Q: The target is an actinomycete phosphotransacetylase: MRGAPVCPRCFGPLNEPNIWSSAWRCDAHGDVLPLQPPWRPSNGALEALTSNARVPVWLPWPLPANWLVSGFAAAGDERTRFRASVVALTGPSVLHGPADMLIIAEEPGVGLGANFAGLPGPDPGDGFATGPPHATIELRGHTVALWCAGAAVPGDRAAYVGEALGNWVWTVTWPAEVGCLIELEDLTLRDLRDDDQALDLPFGAFSPRLQWNRA

The starting binder is a nanobody, numbered sequentially along its chain: QVQLVESGGGLVQAGGSLRLSCAASESLSRFSIMGWFRQAPGPEREFVATIRIFDGVTYYRNSVKGRFTISRDNAKNTVYLQMNNMKPEDTAVYYCAAKTAAPSRTSKRKLYWGQGTQVTVSS

Backbone model:
């Protein structure tokens, strides 16, 4: 079901561009890139995302054991291309229901990563990247540092952020204890825009984290 | 180079308590996260508890919440697992693990394991 795009910083409604302004506008956040309706997990959805992405589309590969791809999202439009991308994953939980993970690539100023982390945004807060990194990931042969986004993150999740290739990379996990996967494992991220390898992606159910609709 | 030495394992009756210790050969500030894993007969070690060194945030496997407590003593370079109200299903070899902090943005992090200590809970 395709719907209207929403604010990447709050999921609120947007005012469309008009003859006076080329920008999408959020009443609370001003000029923003439109967060498009999310895609259910499929190869067609992946192609739609990767064909218009200005930022990487990161996936851990190999996936953690028993994790599945559970959807995609992007901020931007045909004019701007996608300046933020989201890959959603679902995996086993030892408690209730599945664990969720989002991997987000975004240009500075978009604010989608901070929104999913439960932070005001648009970018990581003051004091970001002070002290030793809390985690690392591997991408394109490079080790990239991640920092826990701190005490302002709501207690139902964990969020980590770092900088790679001029963009933010965020990981957000639910419940919060799933964050230990990020801190203990050095996930290797692949950019799904790269065309030289056919990955046989395992798709799961549509991620509840991408369903920012209202009842 | 980093060595982790577990102690405190042994035989305990159901309902009893044990305290495991993991002494690190270096300052705990070298690590970003430390914790305990266990392996019963079977293919994989399972997560038990972790503590993030910078801020003391703890995570627990659901089946041990309220019974087990992870803690640390920075002066002794030691992480502890206090295990109370133990059950036969807690029987396993318990391993201490520590992941190094990255001292620079490009430094690789290493994961170290201890030798393991046997914990047996009898009825």
């Amino acid at each position: 079901m395709r719907g209207a795009p929403v604010c990447p910083r709050c999921f609120g409604p947007l005012n469309e561009p008009n003859i006076w302004s080329s920008a999408w506008r959020c009443d609370a956040h001003g000029d923003v890139l439109p967060l498009q309706p999310p895609w259910r997990p499929s190869n067609g959805a992946l192609e739609a995302l990767t064909s218009n992405a200005r930022v990487p589309v990161w996936l851990p590969w190999p996936l953690p054991a028993n994790w599945l791809v559970s959807g995609f999202a992007a901020a931007g439009d045909e004019r701007t291309r996608f300046r933020a991308s989201v890959v959603a994953l679902t995996g086993p939980s030892v408690l209730h229901g599945p664990a969720d993970m989002l991997i987000i690539a975004e240009e500075p100023g978009v604010g989608l990563g901070a929104n999913f982390a439960g932070l005001p945004g648009p970018d990581p807060g003051d004091g970001f990247a002070t002290g030793p990194p809390h985690a690392t990931i591997e991408l394109r042969g490079h080790t990239v540092a991640l920092w826990c986004a701190g005490a302002a993150v709501p207690g139902d999740r964990a969020a980590y952020v770092g900088e790679a290739l001029g963009n933010w990379v965020w990981t957000v996990t639910w419940p919060a204890e799933v964050g230990c996967l990020i801190e203990l494992e050095d996930l290797t991220l692949r950019d799904l825009r790269d065309d030289d390898q056919a990955l046989d992606l395992p798709f799961g159910a549509f991620s509840p984290r991408l369903q920012w609709n209202r009842a | 180079q980093v060595q982790l030495v577990e102690s405190g394992g042994g035989l305990v009756q159901a309902g009893g308590s044990l305290r495991l210790s993991c002494a690190a050969s270096e300052s705990l500030s070298r690590f970003s996260i430390m914790g305990w894993f266990r392996q019963a007969p079977g293919p994989e070690r399972e997560f038990v508890a972790t503590i993030r060194i910078f801020d003391g945030v703890t995570y627990y496997r659901n089946s041990v919440k309220g019974r087990f407590t992870i803690s640390r003593d920075n002066a002794k370079n030691t992480v502890y697992l206090q295990m109370n109200n133990m059950k036969p299903e807690d029987t396993a070899v318990y391993y201490c693990a520590a992941k190094t902090a990255a001292p620079s943005r490009t430094s690789k992090r290493k994961l170290y394991w201890g030798q393991g200590t046997q914990v047996t809970v009898s009825s």

Where does it sit?

A: The structures and binding outcomes here are computed, and none has been measured. The nanobody covers the target's helical residues Cys180, Glu183 and Leu184, the neighboring Asp186, and the stretch from Pro133 to Thr136. This site combines hydrophobic surface with acidic side chains.

Q: If I33L were made, would binding suffer?

A: Yes, predicted binding suffers. Ile33 in CDR1 rests against target Glu183 and Leu184, and the leucine design has no reliable pose. Both side chains are hydrophobic, so shape probably matters here.

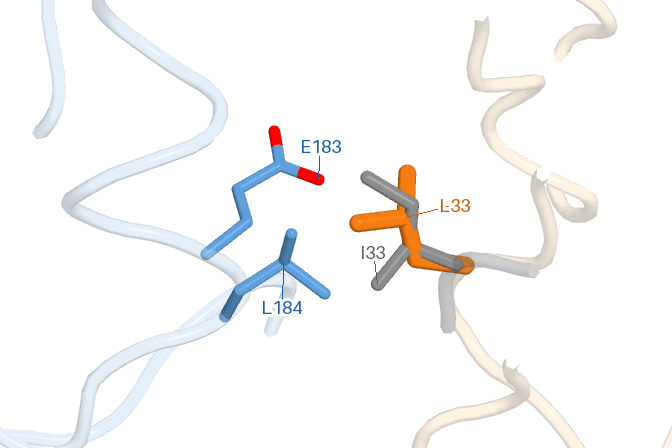
I33L is shown by target Glu183 and Leu184, with the old side chain gray, the new one orange and target residues blue. Each close-up shows one of several predicted models, with close polar atoms joined by dashes; the discussion ignores those that don't recur across predictions.

Q: Is R52G+R105N expected to enhance or reduce affinity?

A: It is expected to reduce it. Arg52 in CDR2 forms a salt bridge with target Glu183 and touches His134 and Cys148, while Arg105 in CDR3 lies against target Ala145 and Trp147. Both substitutions give up reach and charge, and the design cannot be placed confidently.

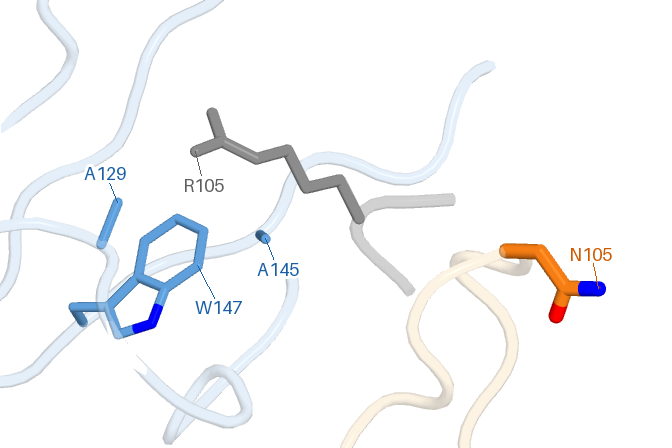
R105N is overlaid on the earlier pose, near target Ala129, Ala145 and Trp147.

Q: How does F54Y+A101R stack up against the current lead?

A: Behind it, by prediction. Binder Phe54 only grazes target His134, and binder Ala101 makes no lasting contact. With no dependable new pose, the contacts leave the loss unexplained.

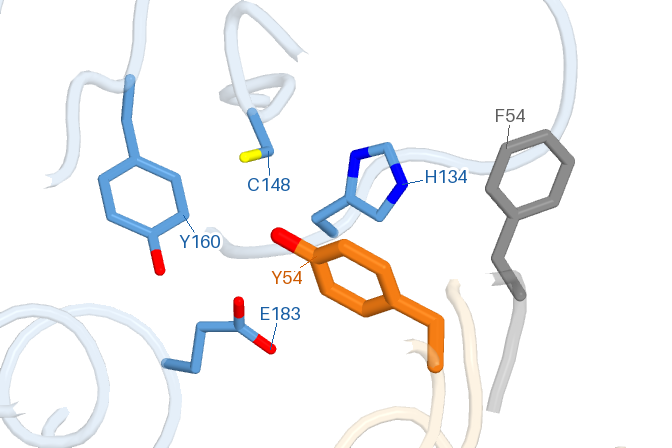
F54Y is shown with target His134, Cys148, Tyr160 and Glu183.

Q: Would binding suffer with R30S?

A: No, it is predicted to improve, and this design becomes the current lead. Neither arginine nor serine at this CDR1 position touches the target consistently, so direct contacts do not explain the gain.

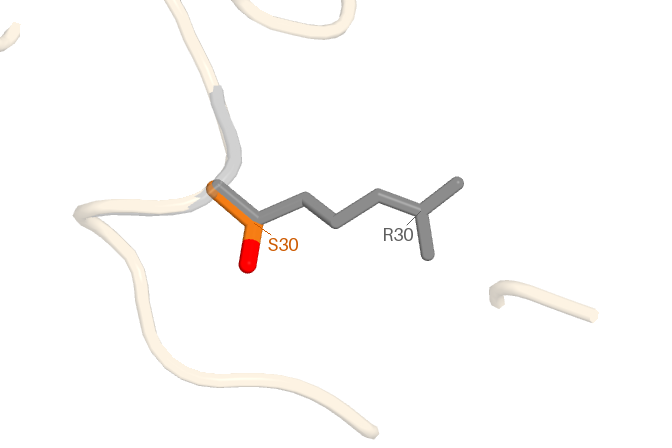
R30S is shown with the old binder laid onto the new pose and no target residue nearby.

Q: Is P103K+S104T expected to be affinity-enhancing or affinity-reducing?

A: It is expected to be enhancing, and both substitutions are kept. In CDR3, Ser104 brushes target Pro133, whereas Pro103 and both replacements make no steady contact. An effect on loop shape is possible, but neither substitution can be credited alone.

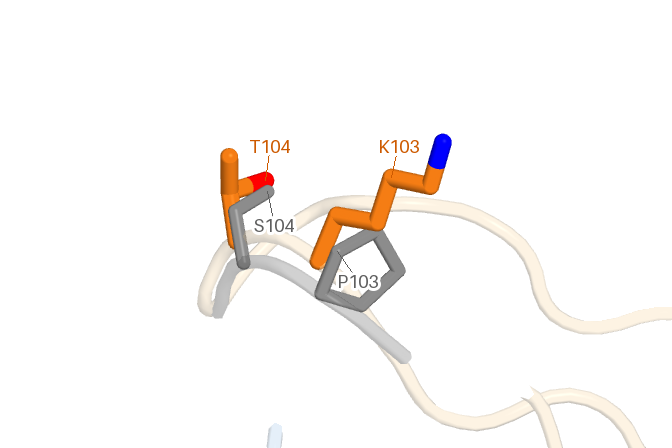
P103K+S104T is shown with no target residue close enough to draw.

Q: How does T106I compare with the current lead?

A: It falls behind in predicted binding. Threonine and isoleucine alike only skim target Thr143, and binder Phe54 gains contact with target Pro132. Nothing in these contacts accounts for the decline.

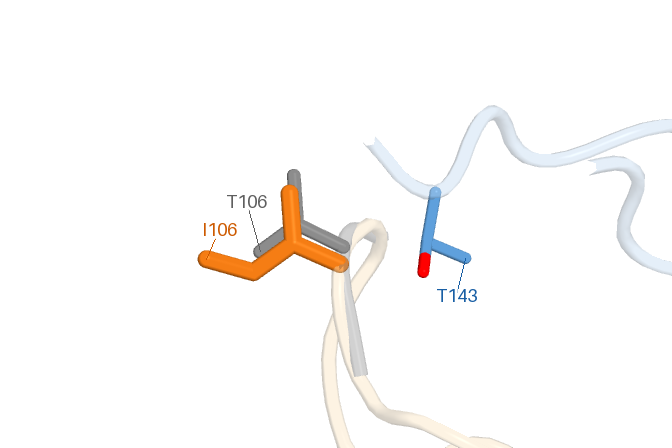
T106I is shown beside target Thr143.

Q: If A102F were made, would binding suffer?

A: Yes, modelled binding weakens. Binder Ala102 touches target Pro133, and phenylalanine extends that to His134, Ala135 and Thr136. Binder Arg52, Phe54 and Arg105 also gain contacts, but Arg109 loses its packing against target Ala135 and Thr136. The ring may take surface that the arginine uses better.

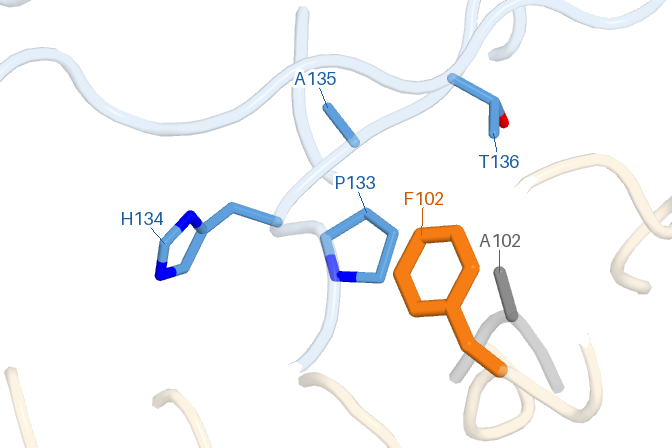
A102F is shown with target Pro133, His134, Ala135 and Thr136.

Q: Should R52Q+K108H raise or lower affinity?

A: It is expected to lower it sharply. Binder Arg52 and Lys108 form salt bridges with target Glu183 and Glu138, respectively, and no credible pose emerges without them. Glutamine is neutral and histidine mostly so, which suggests lost charge pairing.

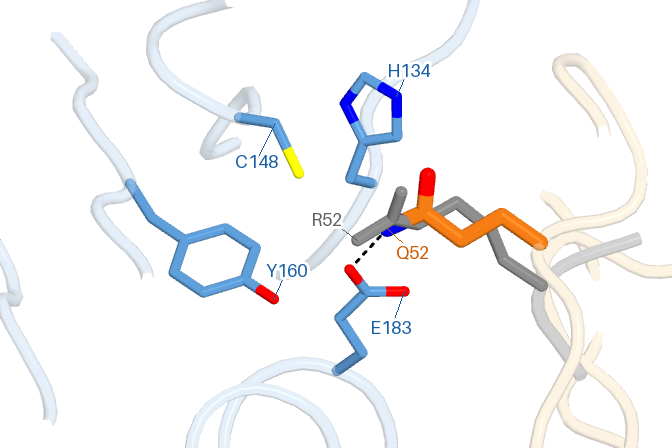
R52Q is shown with target His134, Cys148, Tyr160 and Glu183.

Q: How does R109S stack up?

A: Far behind the current lead in the predictions. Arg109 in CDR3 lies across target Ala135 and Thr136, hydrogen-bonds to Thr136 and the Glu183 backbone, and pairs with Asp186. Serine is probably too short to span these two target segments, and the pose becomes uncertain.

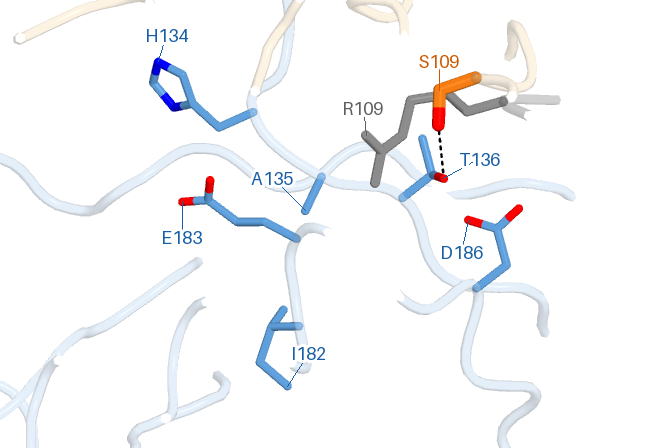
R109S is shown with target Ala135, Thr136, Glu183 and Asp186.

Q: Would S107G+L111V hurt binding?

A: Yes, predicted binding drops steeply. Binder Ser107 only brushes target Thr136 and Thr143, and binder Leu111 just reaches target Leu184, yet the new design has no settled placement. Such light contacts explain little, though these residues might support CDR3's shape.

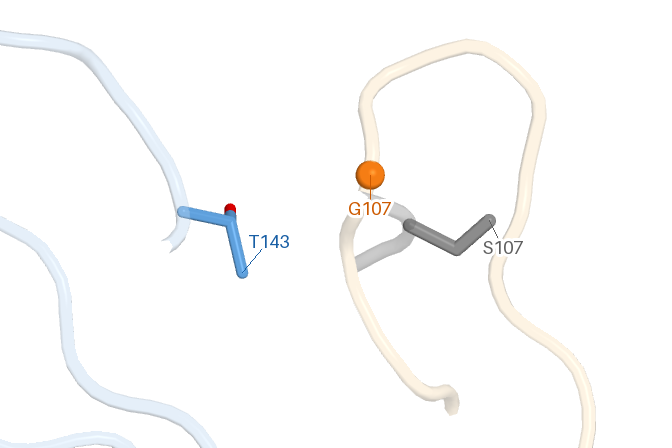
S107G is shown near target Thr143.

Q: Is I33V+Y59A expected to enhance or reduce affinity?

A: A large reduction is expected, with no trustworthy pose. Valine trims binder Ile33 where it meets target Glu183 and Leu184, and alanine removes the binder's Tyr59 ring from target Ala176 and Glu177. Either could loosen packing along this helical surface.

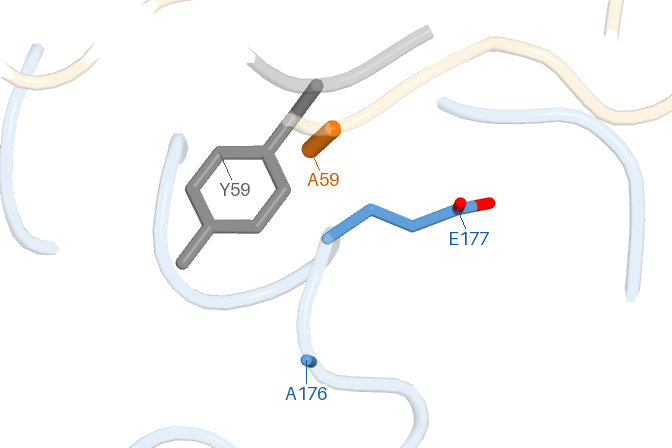
Y59A is shown with target Ala176 and Glu177.

Q: Where does R109N stand against the current lead?

A: It is computed to be far behind, and its placement is unresolved. Asparagine can hydrogen-bond, but like serine it is short and neutral. It probably cannot reproduce arginine's link between target Thr136 and Glu183.

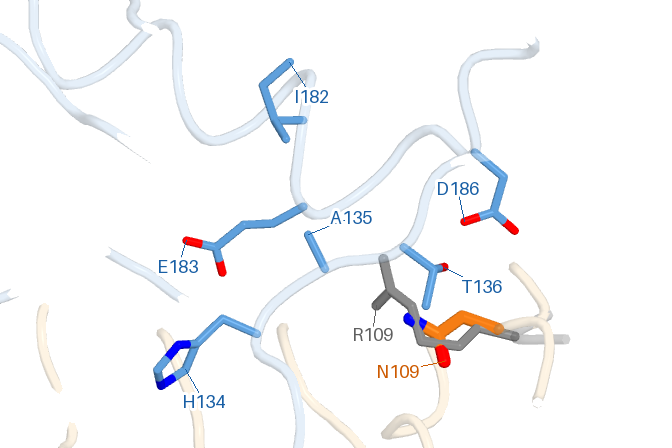
R109N is overlaid on the earlier pose, near target Ala135, Thr136, Glu183 and Asp186.

Q: If S32T+D55E were made, would binding suffer?

A: No, predicted binding improves, and both join the current lead. In CDR2, Glu55 hydrogen-bonds to target His134, where the shorter Asp55 has no steady partner. Binder Ser32 grazes that histidine, and Thr32 also skims target Pro132 and Pro133.

Binder Phe47, Arg52 and Phe54 gain packing against target Glu177, Cys148 and Pro132, respectively, while binder Arg109 loses its hydrogen bond to target Thr136 and its salt bridge with Asp186. Glutamate's extra reach may help, but its effect is not isolated.

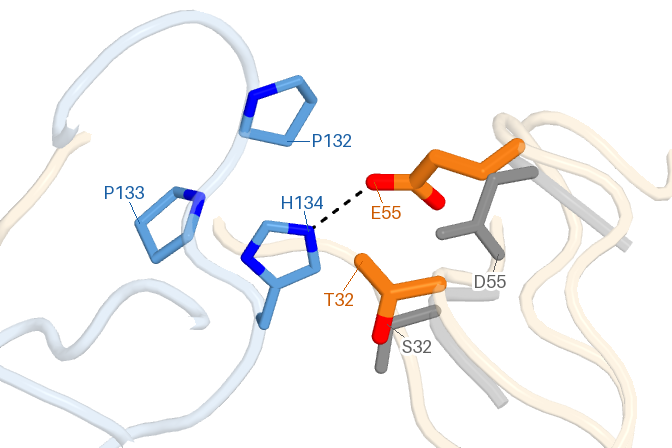
S32T+D55E is shown with target Pro132, Pro133 and His134.

Q: Is F54Y+K99Q likely to strengthen or weaken affinity?

A: It is expected to weaken it greatly, leaving no reliable pose. Lys99 in CDR3 rests on target Leu184, hydrogen-bonds to its backbone and pairs with Asp186, a salt bridge glutamine cannot form. Tyrosine adds a hydroxyl to the ring that meets target Pro132, and may share responsibility.

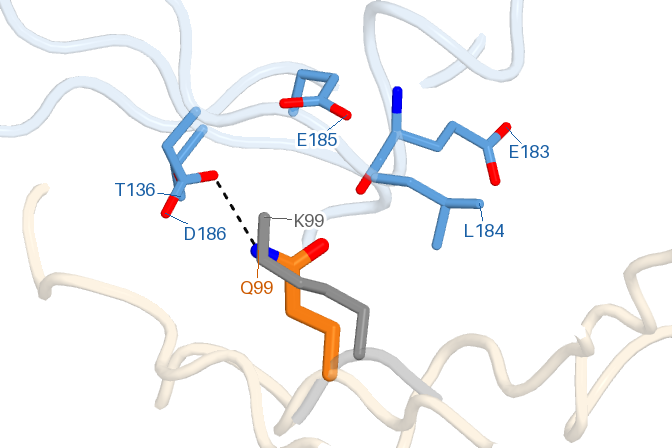
K99Q is shown with target Glu183, Leu184 and Asp186.

Q: How does R105K+R109V compare with the current lead?

A: Far behind on predicted binding, with an uncertain pose. Binder Arg105 here hydrogen-bonds to the target's Ala129 backbone and lies against Trp147, and lysine keeps its charge but not its flat guanidinium group. Valine cannot make binder Arg109's hydrogen bond to the target's Glu183 backbone, consistent with a need for length and hydrogen bonding there.

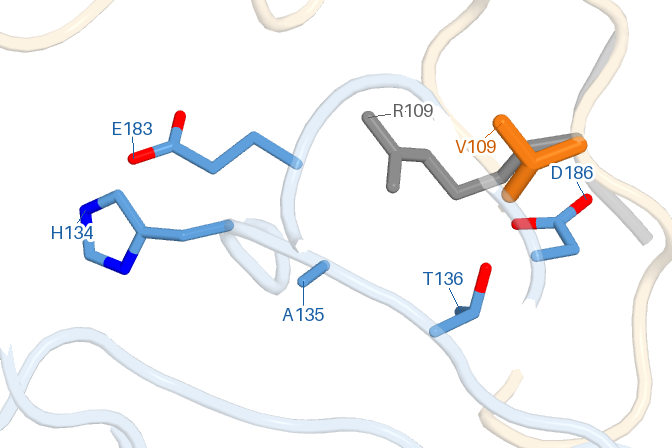
R109V is overlaid on the earlier pose, near target Ala135, Thr136 and Glu183.

Q: Would binding suffer with T50V+Y59L?

A: Yes, it is predicted to suffer badly. Binder Thr50 and its valine replacement both lightly touch target Cys180 and Leu184. Binder Leu59, however, loses the tyrosine's contacts with target Ala176 and Glu177, making the missing ring the likelier cause.

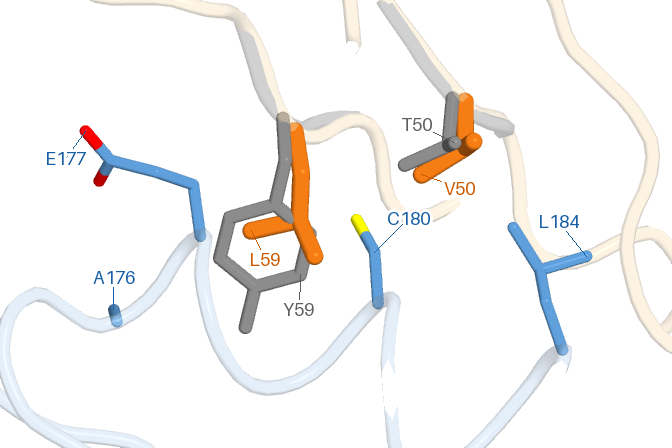
T50V+Y59L is shown with target Ala176, Glu177, Cys180 and Leu184.

Q: Is R105Y expected to enhance or reduce affinity?

A: It is expected to reduce it. Tyrosine still meets target Trp147 but loses the hydrogen bond to the Ala129 backbone, and binder Glu44 loses its bond to target Asn66. Packing alone apparently does not replace arginine.

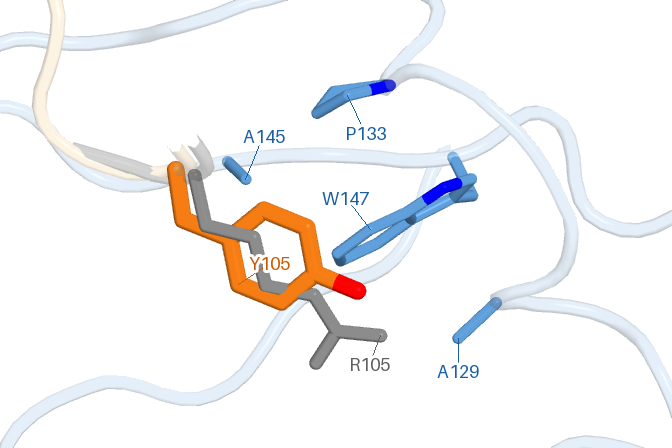
R105Y is shown with target Ala129, Pro133, Ala145 and Trp147.

Q: How does I33V+F54H stack up?

A: Far behind the current lead, as modelled. Binder Val33 keeps the contacts with target Glu183 and Leu184, but the more polar His54 loses phenylalanine's contact with target Pro132. That points toward F54H without ruling out a cost from valine.

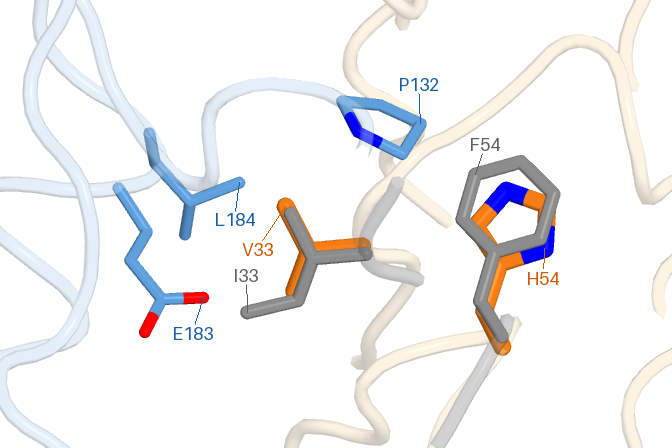
I33V+F54H is shown with target Pro132, Glu183 and Leu184.

Q: Which design is best overall?

A: The one carrying R30S+S32T+D55E+P103K+S104T, predicted to bind far better than the start, with moderate confidence in its interface. Its sequence is: QVQLVESGGGLVQAGGSLRLSCAASESLSSFTIMGWFRQAPGPEREFVATIRIFEGVTYYRNSVKGRFTISRDNAKNTVYLQMNNMKPEDTAVYYCAAKTAAKTRTSKRKLYWGQGTQVTVSS

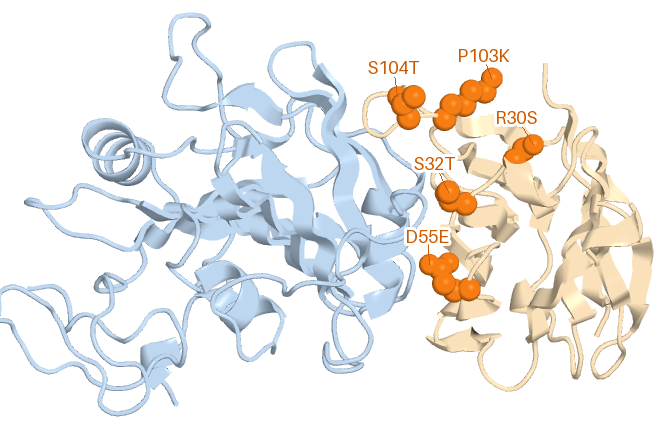
The final complex is shown with the target pale blue, the binder pale orange and side chains that differ from the start as orange spheres.

Q: What does this target want from a binder?

A: The predictions favor hydrophobic and aromatic cover for the target's helical surface, supplied by binder Ile33, Phe37, Phe47 and Tyr59, with Phe54 against target Pro132. They also favor long, positive side chains. Binder Arg52, Lys99 and Lys108 pair with target Glu183, Asp186 and Glu138, while binder Arg105 and Arg109 hydrogen-bond to the target's backbone. Single substitutions support Ile33, Arg105 and especially Arg109; the rest is inferred from contacts or paired changes.

The predicted gains come at the margins, including the pair that lets binder Glu55 reach target His134. The predictions argue against shortening or neutralizing those basic residues, removing the Tyr59 ring, or adding hydrophobic bulk at binder positions 102 and 106, even when that creates new contacts.